Researcher: The target is a MoaF-like domain-containing protein: MENQSPDTKPLFAGRSFRVDYEGLSAHNCYAEDGATIRYEIVSGPYAGASGEARCLWQQVGDGVYAISWQEADGATVVHLDDFVRGRSRAFFTAADLSFYRMVGALTALPE

The starting binder is a nanobody: EVQLLESGGGEVQPGGSLRLSCAASGFTISDYYVSWYRQAPGKQREWVSTINPSGTIVYAESVKGRFTISRDNAKNTLYLQMSSLRAEDTAVYYCATPKGRRPSSLGLAKLYWGQGTLVTVKP

This is the structural model for those sequences.
Amino acid sequence: MENQSPDTKPLFAGRSFRVDYEGLSAHNCYAEDGATIRYEIVSGPYAGASGEARCLWQQVGDGVYAISWQEADGATVVHLDDFVRGRSRAFFTAADLSFYRMVGALTALPE
Amino acid sequence: EVQLLESGGGEVQPGGSLRLSCAASGFTISDYYVSWYRQAPGKQREWVSTINPSGTIVYAESVKGRFTISRDNAKNTLYLQMSSLRAEDTAVYYCATPKGRRPSSLGLAKLYWGQGTLVTVKP
């Protein structure tokens, strides 16, 4: 899956967002072209942990994006993010093949 | 393989202190996020404190100012110094580490667990 046309930026490009899932809060910060995510965990046992990955995205509805990346340990992440309703769904397969589904709030952060 | 062995639990009066130890083998604790959790009777296991490879420390709000996490890299051992103990601190205490060196973007990791050590704070 490739990013959409280079003439069209996704609405999350250059912006940062808080996601609040049960038991986890994180900040997801996207590069200006939307092709890189920097994430930071902000609550719980892993607060302060961060990472960076190249991400791919596809718009799948009005203000709704599928955003995916692979992390350094091989884990895979797919977000289905609704920036209009402020909701995120995450599908996460860990490097050990454990599978998690998360749903929660998606809130824009000041930049 | 990865093994975690807690010790140092026991009975203590309210306001007392205990030091828990977690001897680790099969990995180098300074390379991993390593944590203490606890489980009181009839409750879900709850996170207590974590130290990461850079030495950054976080605590659950309920234990801030009373508990201190530390490690001794030469002994490959994690510690929890508990002070000002209260009845609600009564629990089995576990050390834990994720199967990878660091958590994912969602902070989700399958954990290796020790077998636990019981701390009882008398009423």

How does it sit, numbering each chain sequentially?

Modeller: All structures and outcomes here are predicted rather than measured, and real binding may differ. The binder's CDR3 lies against the target's strands, with Ser105 hydrogen-bonding to target Glu71, and Leu106 and Leu108 touching target Phe92. Binder Tyr33, Trp47, Thr50 and Val58 meet a target loop around Pro45 and Tyr46. I'll call the best design so far the template.

Researcher: What does L108I in CDR3 do to binding?

Modeller: Predicted binding improves, so this mutant becomes the template. Isoleucine keeps leucine's contacts with target Phe92 and Tyr100 and adds Met102, suggesting that its branching suits this hydrophobic patch. Binder Leu106 also reaches target Met102, and Lys110 gains a hydrogen bond to target Ser98.

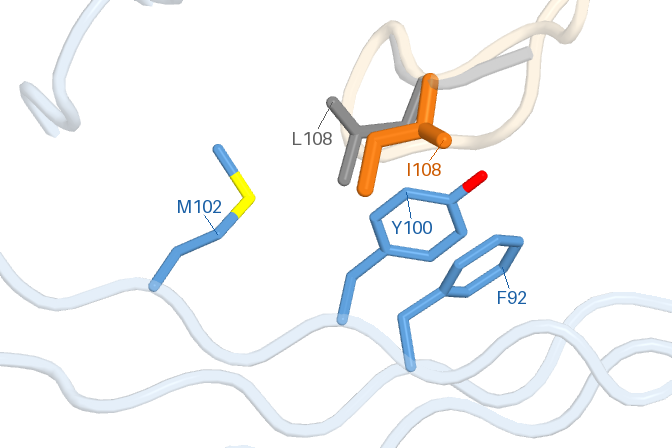
L108I by target Phe92, Tyr100 and Met102, with the old side chain gray, the new orange and target residues blue. Only one of the repeated predictions is pictured each time, with dashes for its possible hydrogen bonds; only those that persist from model to model count as bonds in the text.

Researcher: Does V58W in CDR2 strengthen binding?

Modeller: No, predicted binding weakens greatly. Valine rests against target Pro45, while the mutant cannot be placed reliably. Tryptophan may be too bulky beside this loop.

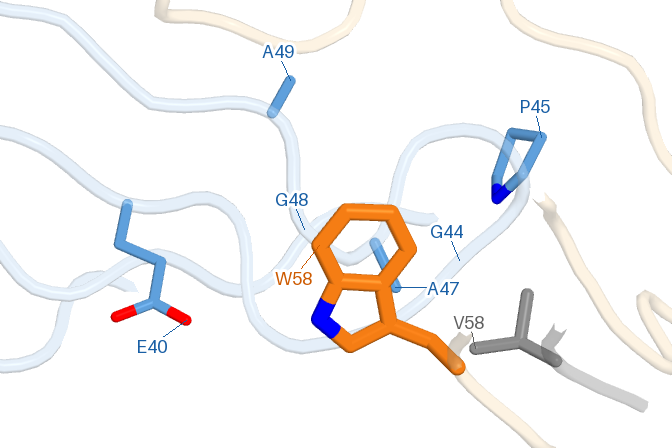
V58W with target Gly44, Pro45 and Ala47.

Researcher: Would K110F in CDR3 raise or lower binding?

Modeller: Lower it, by the prediction. Lysine forms a salt bridge with target Asp96 and a hydrogen bond with Ser98. Phenylalanine merely leans on that aspartate, probably a poor exchange at a polar site.

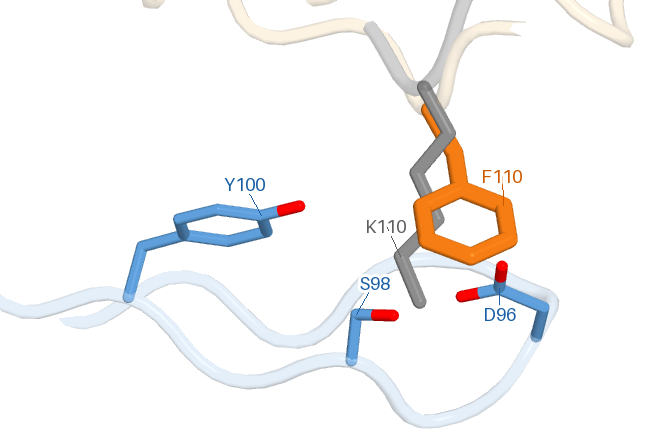
K110F with target Asp96, Ser98 and Tyr100.

Researcher: Tell me whether L111V in CDR3 raises binding.

Modeller: It is predicted to, and the template takes it up. Leucine only grazes target Tyr46, whereas valine sits against Pro45. Binder Trp47, Thr50 and Val58 stop packing against that proline, and Trp47 gains target Ser43, Ala47 and a hydrogen bond to the Gly44 backbone. The smaller side chain may let the loop settle more favorably.

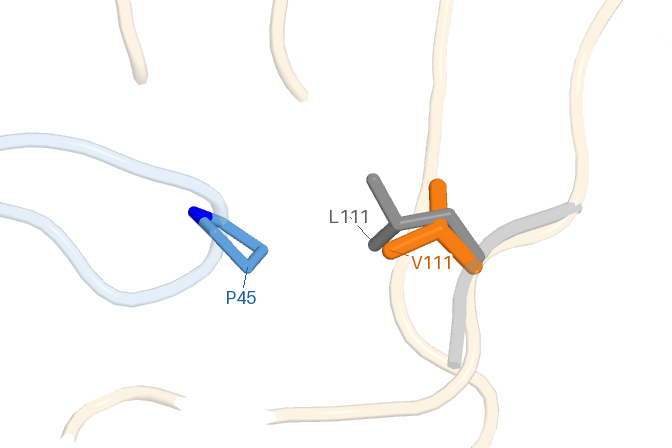
L111V with target Pro45, the old binder overlaid on the new pose.

Researcher: What follows from Y33E/I108L/V111Y, across CDR1 and CDR3?

Modeller: Much weaker predicted binding, with no dependable pose. In the template, Tyr33 touches target Tyr46 and Ala49, Ile108 the hydrophobic patch, and Val111 target Pro45. Added charge, reversion to leucine and extra bulk could each contribute.

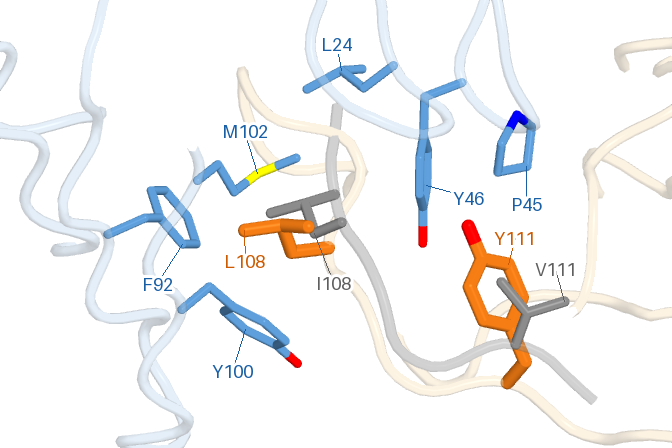
I108L and V111Y with target Pro45, Tyr46, Phe92 and Tyr100.

Researcher: Does S104H in CDR3 give stronger binding?

Modeller: No, predicted binding about matches the template, which keeps serine. Either residue touches target Phe92, so the ring seems to add little. Binder Arg102 loses its packing against target Asp73.

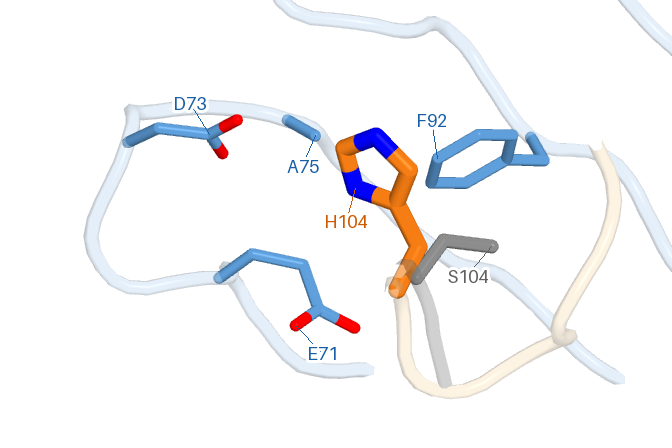
S104H with target Glu71, Asp73 and Phe92.

Researcher: Should Y33F in CDR1 move binding up or down?

Modeller: Neither; it is expected to stay about level, and tyrosine remains. Both rings lie against target Tyr46 and Ala49, suggesting that the hydroxyl is dispensable.

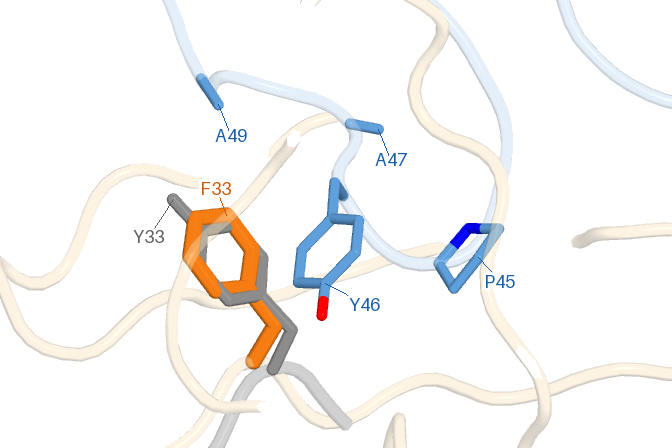
Y33F with target Tyr46 and Ala49.

Researcher: Say whether P98K in CDR3 improves binding.

Modeller: It doesn't; predicted binding falls sharply. Proline touches target Pro45 and Tyr46, while lysine keeps only Tyr46. Binder Trp47 and Thr50 return to target Pro45, and Trp47 loses its hydrogen bond to target Gly44. Proline's compact, rigid ring may support the template's fit against the loop.

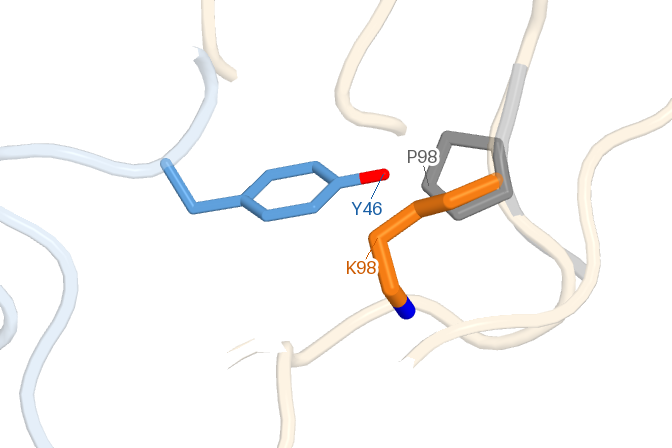
P98K with target Tyr46, the old binder overlaid on the new pose.

Researcher: Sum up the effect of S35F/R102K/A109L, in CDR1 and CDR3.

Modeller: Reduced binding is predicted. Phe35 presses on target Pro45 and Tyr46, where serine hardly reaches the loop, and Leu109 keeps alanine's contact with target Tyr46. Lys102 loses arginine's salt bridge to target Asp73 and backbone hydrogen bond to Tyr46. Binder Trp47 also loses its bond to target Gly44. These losses may outweigh the added packing, but no single mutation can be blamed.

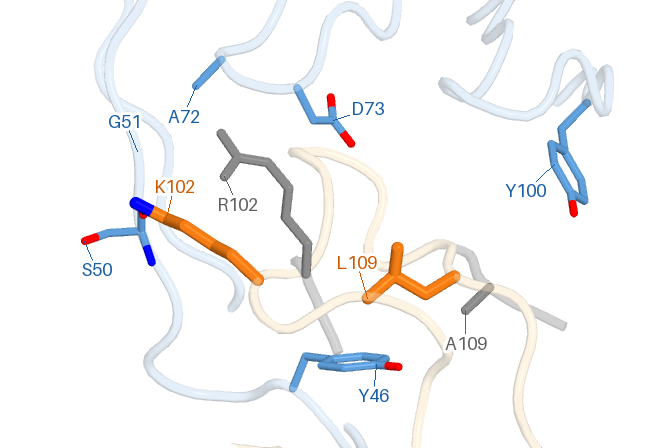
R102K and A109L with target Tyr46, Ser50, Gly51 and Asp73.

Researcher: Does T50K in CDR2 bind more strongly than the template?

Modeller: No, it is predicted to bind far more weakly. Threonine hydrogen-bonds to the backbone of target Gly44. The mutant has no trustworthy placement, so I can only infer that a long, charged side chain fits poorly here.

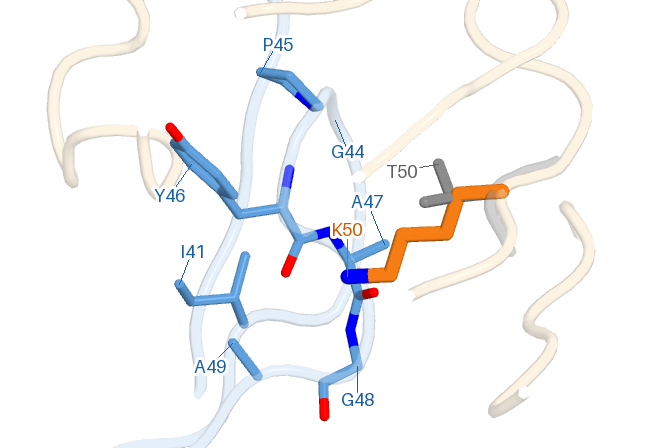
T50K overlaid on the earlier design's pose, with target Gly44, Pro45 and Tyr46.

Researcher: Would V58N/L106F/I108P, in CDR2 and CDR3, raise or lower binding?

Modeller: Lower it greatly, as modelled. Asn58 keeps valine's contact with target Ala47 and adds a hydrogen bond to the Gly48 backbone. Phe106 trades target Val77, His79 and Ala90 for Tyr21, Leu24 and Ala26, while Pro108 retains only target Tyr100. Binder Arg102 and Ser105 lose hydrogen bonds to target Tyr46 and Trp69, respectively. Together, the mutations may distort CDR3.

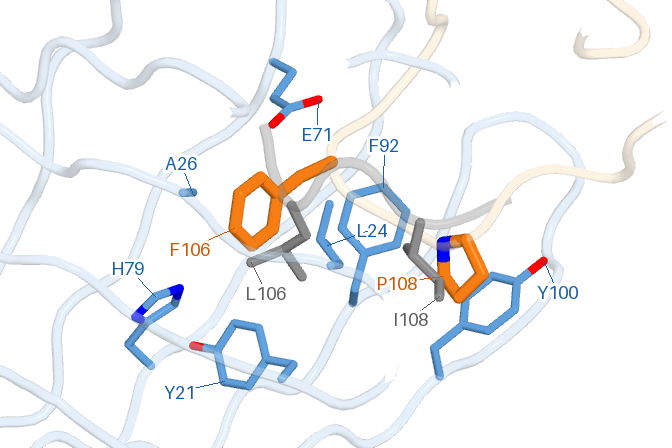
L106F and I108P with target Tyr21, Leu24, Phe92 and Tyr100.

Researcher: Tell me whether S105R in CDR3 increases binding.

Modeller: It doesn't; a large drop is predicted. Serine's hydroxyl hydrogen-bonds to target Trp69 and Glu71. Arginine keeps the packing and the backbone bond to Glu71 but loses those side-chain bonds, and binder Leu106 leaves target His79 and Ala90. Complementary charge apparently cannot replace a small, well-placed hydroxyl.

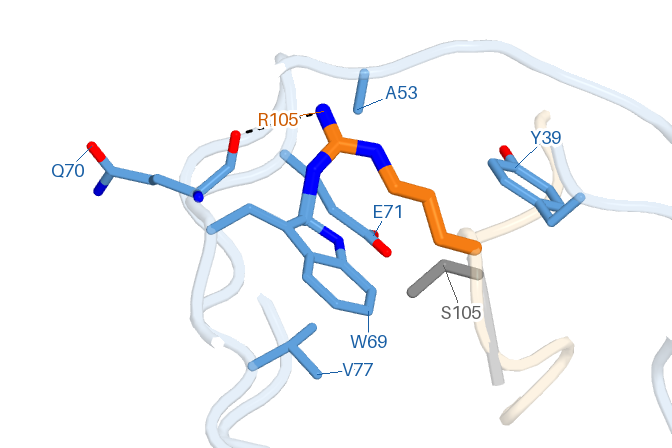
S105R with target Tyr39, Trp69 and Glu71.

Researcher: What is the consequence of P98F in CDR3?

Modeller: Greatly reduced predicted binding. Like lysine, phenylalanine keeps target Tyr46 but loses Pro45, and binder Trp47 again gives up target Ser43, Ala47 and the Gly44 bond. Charged and hydrophobic replacements fare alike, which points to proline's shape.

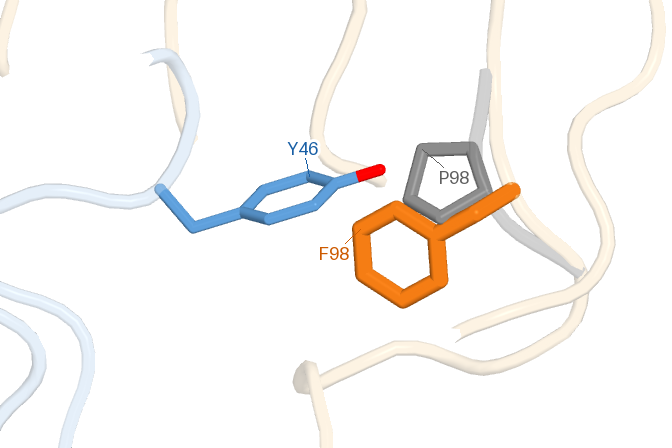
P98F with target Tyr46, the old binder overlaid on the new pose.

Researcher: Does P103S in CDR3 tighten binding?

Modeller: No, computed binding is about the same, and the template keeps proline. Serine holds target Tyr46 but lets go of Ala49, while binder Arg102 stops packing against target Asp73. Those contacts seem to matter little.

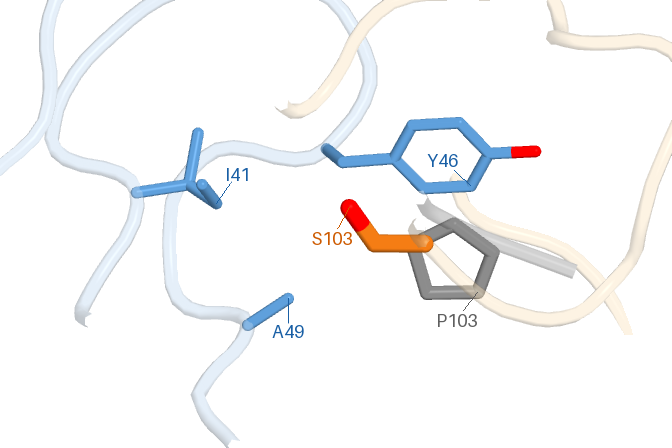
P103S with target Ile41, Tyr46 and Ala49.

Researcher: Would you expect S105V in CDR3 to raise or lower binding?

Modeller: The prediction is much lower binding. Valine keeps target Tyr39 and Trp69 and adds packing against Glu71, Val77 and Phe92, but makes none of serine's hydrogen bonds. As with arginine, losing the hydroxyl is the likely cost.

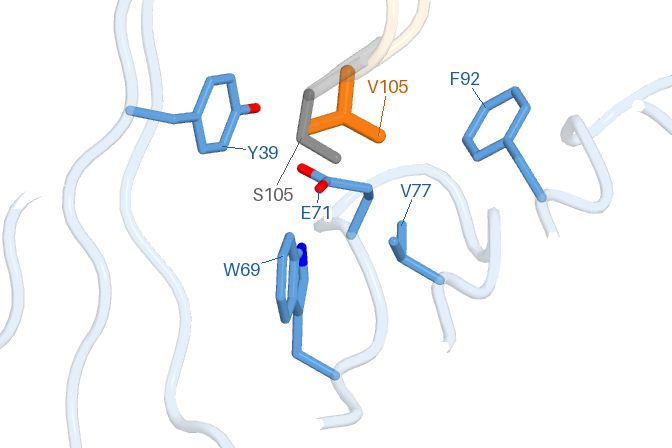
S105V with target Tyr39, Trp69, Glu71, Val77 and Phe92.

Researcher: Say whether G100R/L106V/I108M, all in CDR3, raises binding.

Modeller: It does in the prediction, and becomes the template. Arg100 keeps glycine's backbone hydrogen bond to target Tyr46 and adds a salt bridge to Asp73, against which binder Arg102 no longer packs. Val106 retains target Val77, Phe92 and Met102, dropping His79 and Ala90. Met108 retains target Leu24, Tyr100 and Met102, dropping Phe92. Binder Lys110 regains its bond to target Ser98. The new charge pair may help, but its share isn't isolated.

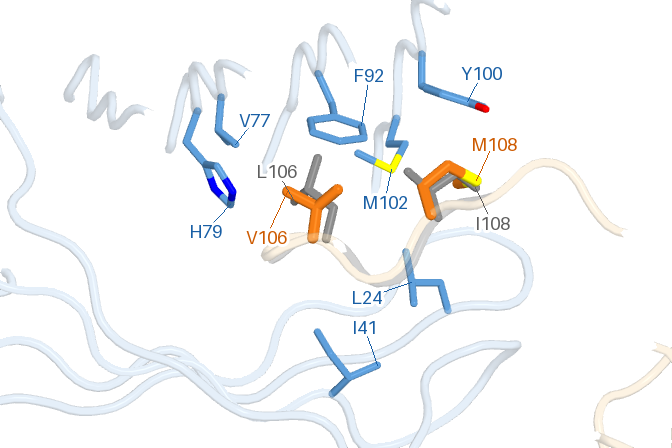
L106V and I108M with target Leu24, Val77, Phe92, Tyr100 and Met102.

Researcher: Which design ranks best overall?

Modeller: The one carrying G100R/L106V/L108M/L111V relative to the start, with a confidently modelled interface and far better predicted binding: EVQLLESGGGEVQPGGSLRLSCAASGFTISDYYVSWYRQAPGKQREWVSTINPSGTIVYAESVKGRFTISRDNAKNTLYLQMSSLRAEDTAVYYCATPKRRRPSSVGMAKVYWGQGTLVTVKP

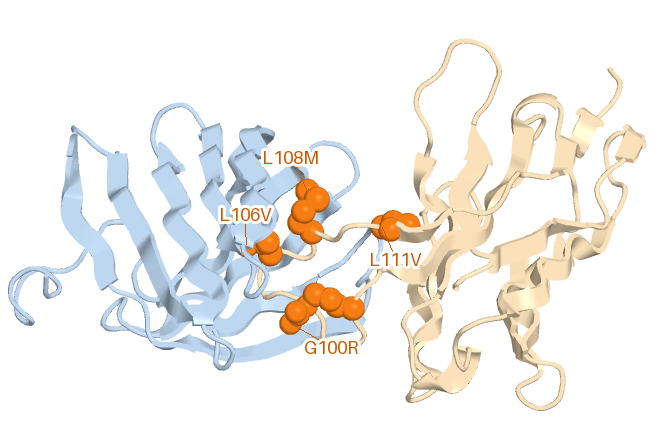
The final complex, target pale blue and binder pale orange, with side chains that differ from the start as orange spheres.

Researcher: What does this target want from a binder?

Modeller: Against the strands, the predictions favor serine at binder position 105, bonding to target Trp69 and Glu71, and nonaromatic hydrophobic side chains at 106 and 108, covering the patch around target Phe92 and Met102.

At the target's Gly44 to Ala47 loop, they favor binder Pro98, compact Thr50, Val58 and Val111, a hydrogen-bonding Trp47, and either tyrosine or phenylalanine at 33. The best design also places Arg100 by target Asp73 and Lys110 by target Ser98. Binder positions 103 and 104 tolerate the replacements tried.

The predictions argue against long or bulky residues at binder positions 50, 58 and 98, and against trading the polar bonds at 105 or 110 for packing alone.